A binder for this site on the large ribosomal subunit protein bL9 of Moorella thermoacetica faces a mixed surface. It has to cover tyrosine rings and a proline while accommodating the polar serine and asparagine and the charged arginine beside them.

Target sequence: MKVILTADVAKLGNRGTLVEVSEGYARNYLLPRGLAVEATAGRLKELDLEKKRREKKENQELENARRQAARLDGAVVKITTRAGETGKLFGSVTNKEIAEAIKNTFQISLDRRKIDLKEPIKALGSYEVTLKLHPTVQAHLRVQVVAEGS

The starting design is a helical minibinder of 91 residues: SPNADLSRPEAEAMLKKLQKDLSDSLKELARLMAAGEPAETIKEQVDRSFNALGRVNQVSIDHFPGDKELDDQLEEIFFMLHEIKMAAKAQ

Co-folded model of the target and the binder:
């Protein structure tokens, strides 16, 4: 008998797993305790549709990341900020400021967590920042931090 | 459930009786396996043991929720019977 787990069952697998079990185990334990549901034809079709939607979404995310990388890899964004006479910033430039600069320059709204910045930028200069757009897609952005007062 | 309206003393007495029936059924299964009986005979006794175990499980759900020792015991026996049934089906 095929069942779909609705909770983690240590000896069978994780929630959402389709498993083959004996009818006695399913009907006398798994089903009555709400640990699984019967994998009917309708339930299996529903699972297949959900899998296909997730795969389509994942493929769209990958393609979107590739398009973003094509625009952002090797690109330059400029951030204007206040600095002292030695070139030290009064504050810092973080992932937030970089994400805003990307949005302003390319009209791309990028999640700050996708910007790989080891430490906040505290001085004027040119910095290379890695954008982790997708687990398999990266871009290298040049961030130019320049003094206010152009 | 057929036994949902039992008083606590009635539920305890029912549990004890059903556990004895389960124990007797599991002893018969063990005897048949030790005797080298055919897979079809083993499968039939496994089914009888599943039914006996199912009755204990229902009383546990209805009257002894949160009894961790009982829950752990039932889970172990259910999985053991499942594995015996799957092995007998493969012959």

All structures and effects here are computed rather than measured, and come from comparing predicted interfaces. Each design is made from, and ranked against, the best so far, called the template. The binder residues discussed are numbered 50 and above, and lower numbers belong to the target.

## Proline at 60

What does S60P do in the binder's second helix? The predicted effect is negative, and the start remains the template. Ser60 hydrogen-bonds to target Arg33, whereas the proline design cannot be placed reliably. Proline removes the hydroxyl and probably strains the helix too.

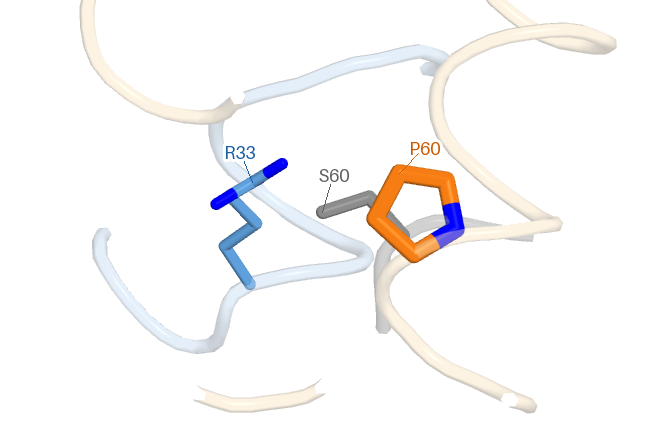
S60P beside target Arg33, with the old side chain gray, the new one orange and target residues blue. Dashes in these pictures mark polar contacts in a single prediction; the discussion ignores those that don't recur across predictions.

## Asparagine at 82

How does H82N fare in the third helix? The predicted effect is neutral, so His82 stays. Both residues hydrogen-bond to the backbone and side chain of target Ser22 and rest against Tyr25. Binder Met86 takes over the contact with Val21, while Phe79 loses touch with Tyr25.

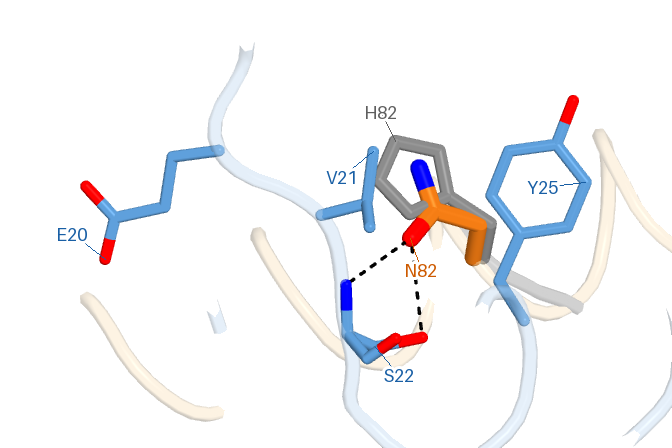
H82N with target Val21, Ser22 and Tyr25.

## Alanine at 75

What follows from E75A, also in the third helix? It has a positive predicted effect and enters the template. Glu75 lies against target Tyr29, which alanine hardly reaches. The gain may come from no longer pressing a carboxylate, which prefers water, against an aromatic ring.

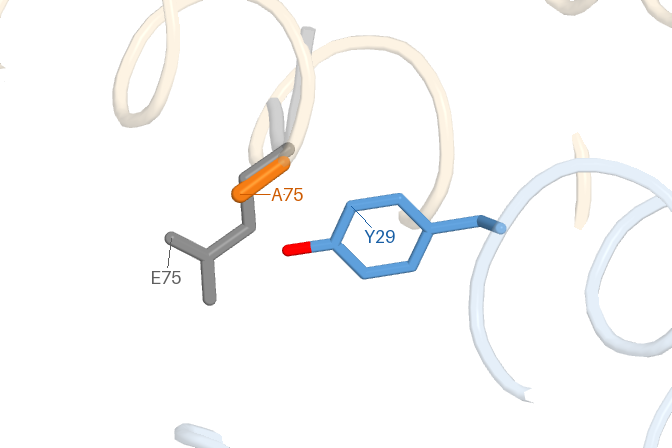
E75A beside target Tyr29.

## Alanine at 54

What happens when G54A adds a methyl group to the second helix? The prediction is negative, and Gly54 is kept. Glycine only grazes target Asn28, while alanine presses against it, and binder His82 loses a hydrogen bond to Ser22. The methyl may nudge the binder out of a close fit.

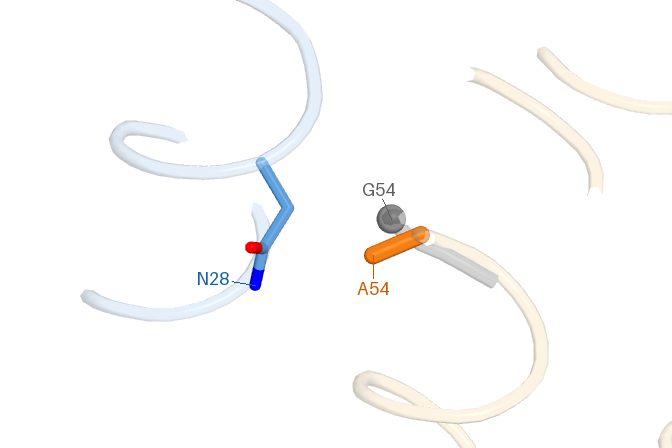
G54A beside target Asn28.

## Serine at 50

How does the second helix take F50S? The predicted effect is negative, leaving the template unchanged. Phe50 covers target Gly24 and Tyr25, but serine merely skims them and Asn28, and His82 loses a hydrogen bond to Ser22. In this design, nothing seems to replace the ring's packing.

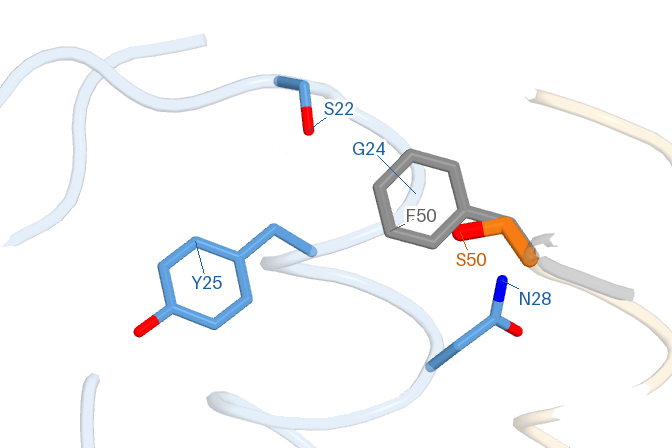
F50S with target Gly24, Tyr25 and Asn28.

## Tyrosine at 82

What does H82Y bring? A strongly negative predicted effect rules it out. Histidine fits against target Val21 and Tyr25 while bonding to Ser22, and with tyrosine no dependable complex emerges. Since asparagine is tolerated, the longer phenol side chain is probably too large here.

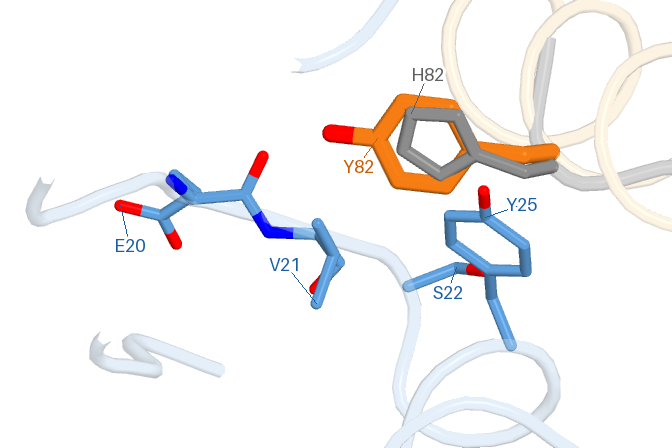
H82Y laid onto the template's pose, with target Val21, Ser22 and Tyr25.

## Positions 71 and 79

How does the third-helix pair D71N/F79W fare? Its predicted effect is strongly negative, and both are dropped. In the template, Asp71 forms a salt bridge with target Arg33, and Phe79 meets Lys11 and Tyr25. The new design's placement is uncertain, and lost charge, added bulk or both could be responsible.

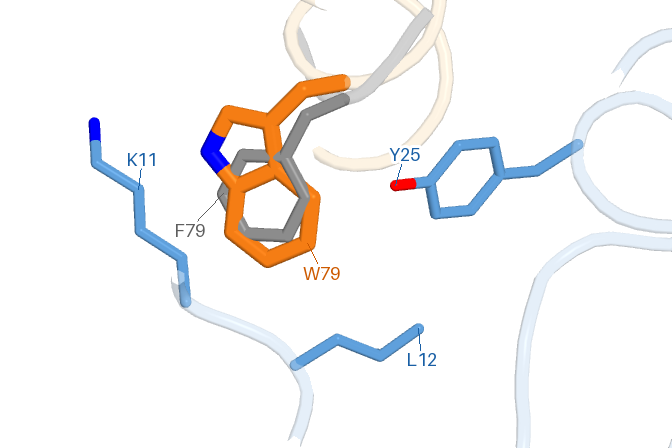
F79W with target Lys11, Leu12 and Tyr25.

## Positions 75 and 79

What about A75V/F79M? The prediction is strongly negative, so neither is kept. Ala75 scarcely meets target Tyr29 and Phe79 lies on Lys11 and Tyr25, but their replacements yield no trustworthy arrangement. Branched valine suits helices poorly and methionine lacks a flat ring, though their effects cannot be separated here.

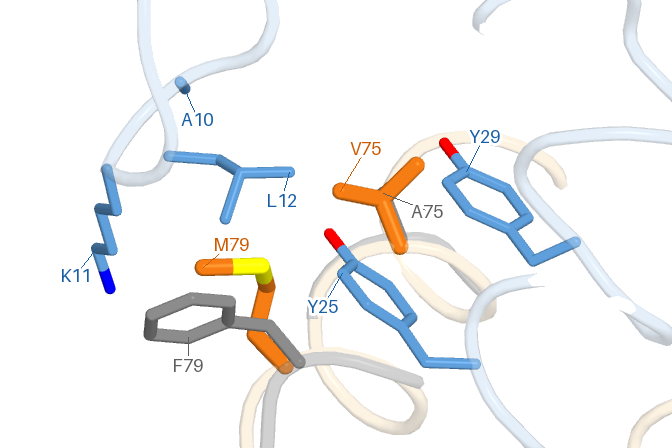
A75V/F79M laid onto the template's pose, with target Lys11, Tyr25 and Tyr29.

## Serine at 71

What does D71S do? The predicted effect is large and negative, and Asp71 stays. Serine cannot reproduce the salt bridge to target Arg33, and the binder no longer docks with confidence. This single substitution suggests that the charge pair anchors this end of the interface.

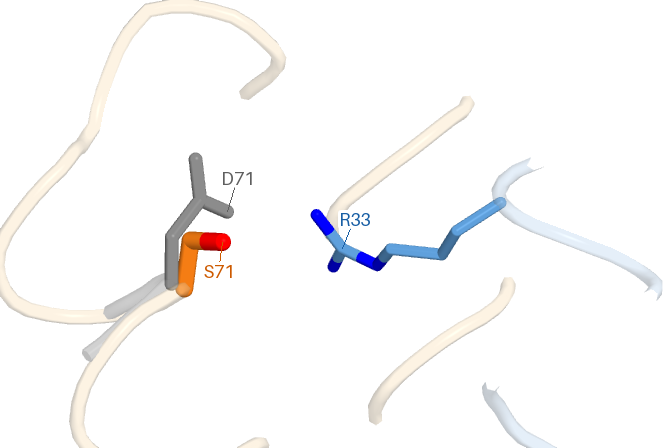
D71S laid onto the template's pose, beside target Arg33.

## Asparagine at 86

How does M86N fare near the end of the third helix? It is set aside with a negative predicted effect. Met86 leans on target Ser22, whereas asparagine finds no lasting contact, although Ala75 now settles against Tyr29. The shorter, polar side chain probably cannot cover this edge.

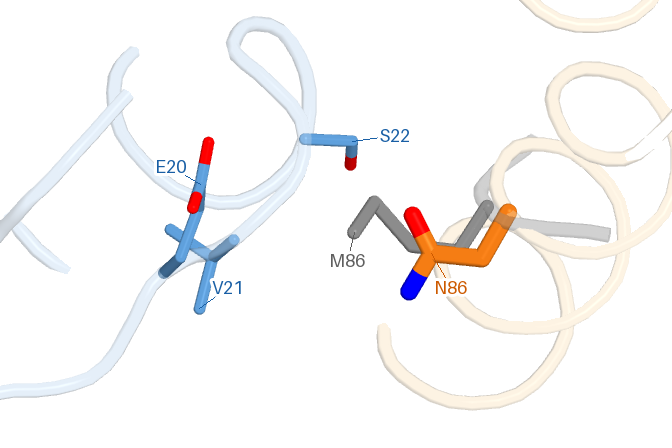
M86N with target Glu20, Val21 and Ser22.

## Positions 50 and 85

What comes of F50S/K85M? The predicted effect is positive, and the pair joins the template. Ser50 gives up the ring's packing on target Gly24 and Tyr25 but now hydrogen-bonds to Asn28 through both backbone and side chain. In the third helix, Met85 rests on Ser22 as lysine does, while His82 loses its bond to that serine's side chain.

Because F50S alone is unfavorable, K85M makes the difference in this setting. An uncharged chain may let the binder seat differently, though K85M is not tested alone.

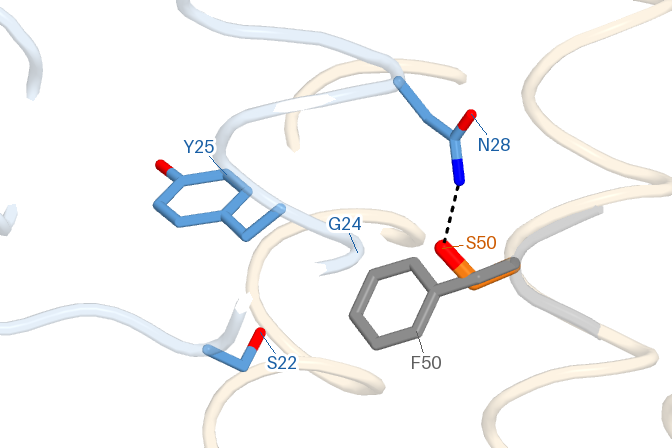
F50S with target Ser22, Gly24, Tyr25 and Asn28.

## Asparagine at 82 with Met85

Does H82N behave differently on this template? The predicted effect is again neutral, and histidine remains. Asparagine keeps the contacts with target Tyr25 and the Ser22 backbone, and restores the bond to the serine's side chain. Met86 takes over Val21 and Phe79 leaves Tyr25, so gains and losses may cancel.

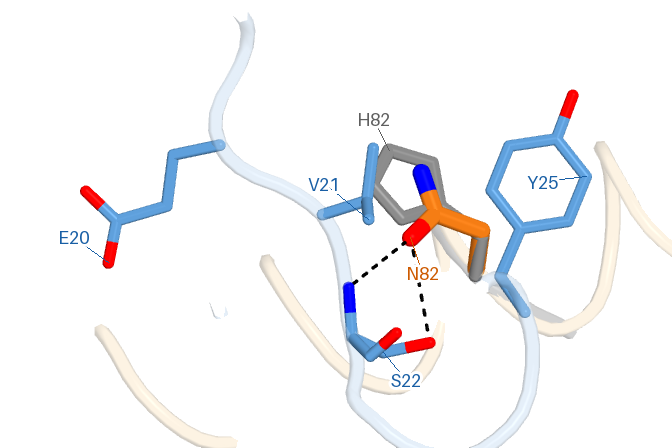
H82N among target Glu20, Val21, Ser22 and Tyr25.

## Alanine at 78

What happens when F78A removes a ring from the third helix? The prediction is positive, making this the new template. Phe78 touches target Tyr25, Asn28 and Tyr29, and alanine still reaches both tyrosines. Binder Ser50 gains a hydrogen bond to the Gly24 backbone and Asn57 packs against Arg33, suggesting that less bulk lets the second helix sit closer.

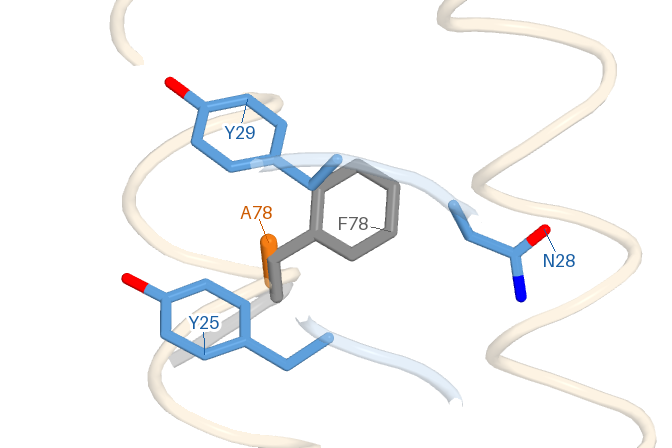
F78A with target Tyr25, Asn28 and Tyr29.

## Positions 61 and 78

How does I61L/A78G compare? There is essentially no predicted effect, and the template stands. In the second helix, leucine covers target Pro32 and Arg33 as isoleucine does. Glycine loses alanine's contact with Tyr29 and only brushes Tyr25. Both substitutions may be harmless, or they may offset each other.

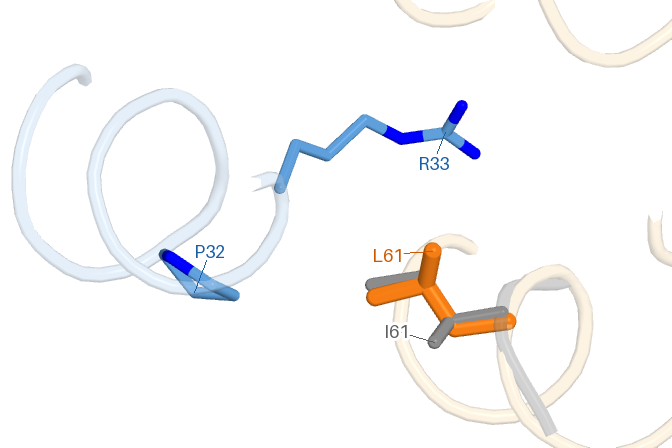
I61L beside target Pro32 and Arg33.

## Asparagine at 82 with Ala78

What does H82N do with Ala78 in place? The prediction is neutral, and His82 is retained. Asparagine trades contact with target Val21 for a bond to the Ser22 side chain, and Phe79 parts from Tyr25. Both residues at 82 reach Tyr25 and the Ser22 backbone, which may be what matters.

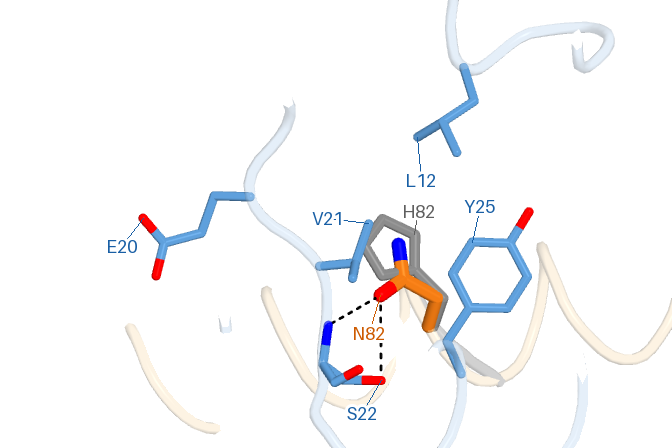
H82N with target Leu12, Val21, Ser22 and Tyr25.

## Glutamate at 78

What results from A78E? The predicted effect is strongly negative, so alanine stays. Glutamate still touches target Tyr25 and Tyr29, and Ala75 gains contact with Tyr29. However, the second helix loses the hydrogen bonds from Ser50 to Gly24 and Asn51 to Asn28, plus Asn57's packing against Arg33. A larger, charged group probably buries poorly and props the surfaces apart.

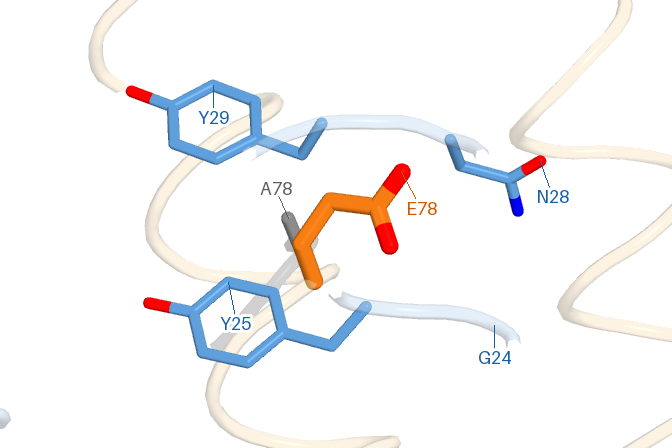
A78E with target Gly24, Tyr25, Asn28 and Tyr29.

## Tyrosine at 79

What does F79Y change? Its predicted effect is negligible, and Phe79 is kept. Either ring lies against target Lys11 and Tyr25, so the added hydroxyl appears to be tolerated without contributing.

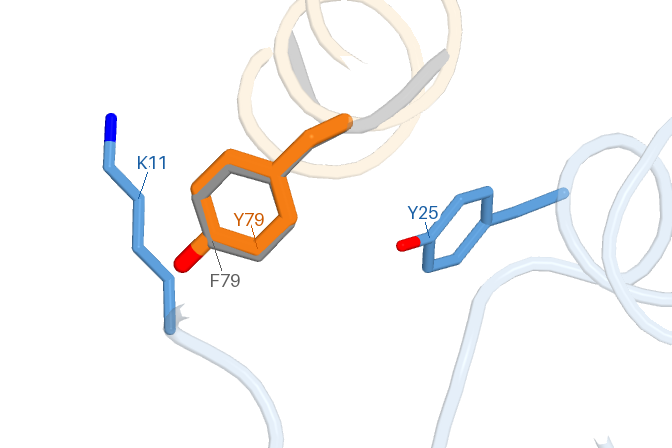
F79Y beside target Lys11 and Tyr25.

## What the target asks of a binder

The best design carries F50S/E75A/F78A/K85M, with a confidently modelled interface and a large positive predicted effect relative to the start: SPNADLSRPEAEAMLKKLQKDLSDSLKELARLMAAGEPAETIKEQVDRSSNALGRVNQVSIDHFPGDKELDDQLAEIAFMLHEIMMAAKAQ

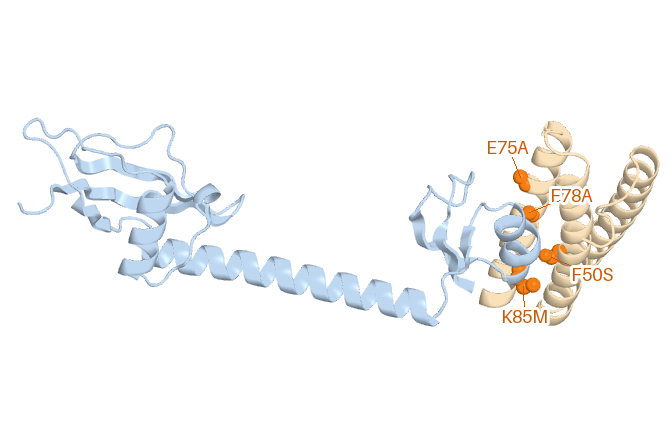
The whole final complex, with the target pale blue, the binder pale orange and side chains that differ from the start as orange spheres.

Around target Arg33, the predictions favor a salt bridge from binder Asp71, hydrogen bonds from Asn57 and Ser60, and an aliphatic residue at 61 that also covers Pro32. Around target Ser22, they favor histidine or asparagine at 82 to bond with the backbone, and methionines at 85 and 86. Ser50, which joins Asn51 in bonding to target Asn28, is favored only alongside Met85.

Between these ends, target Tyr25, Asn28 and Tyr29 appear to need room. The predictions favor glycine at 54 and alanine at 75 and 78, with phenylalanine or tyrosine at 79 reaching Lys11 and Tyr25. They disfavor glutamate against the target's tyrosines, proline at 60, tyrosine at 82, asparagine at 86 and loss of the acid at 71.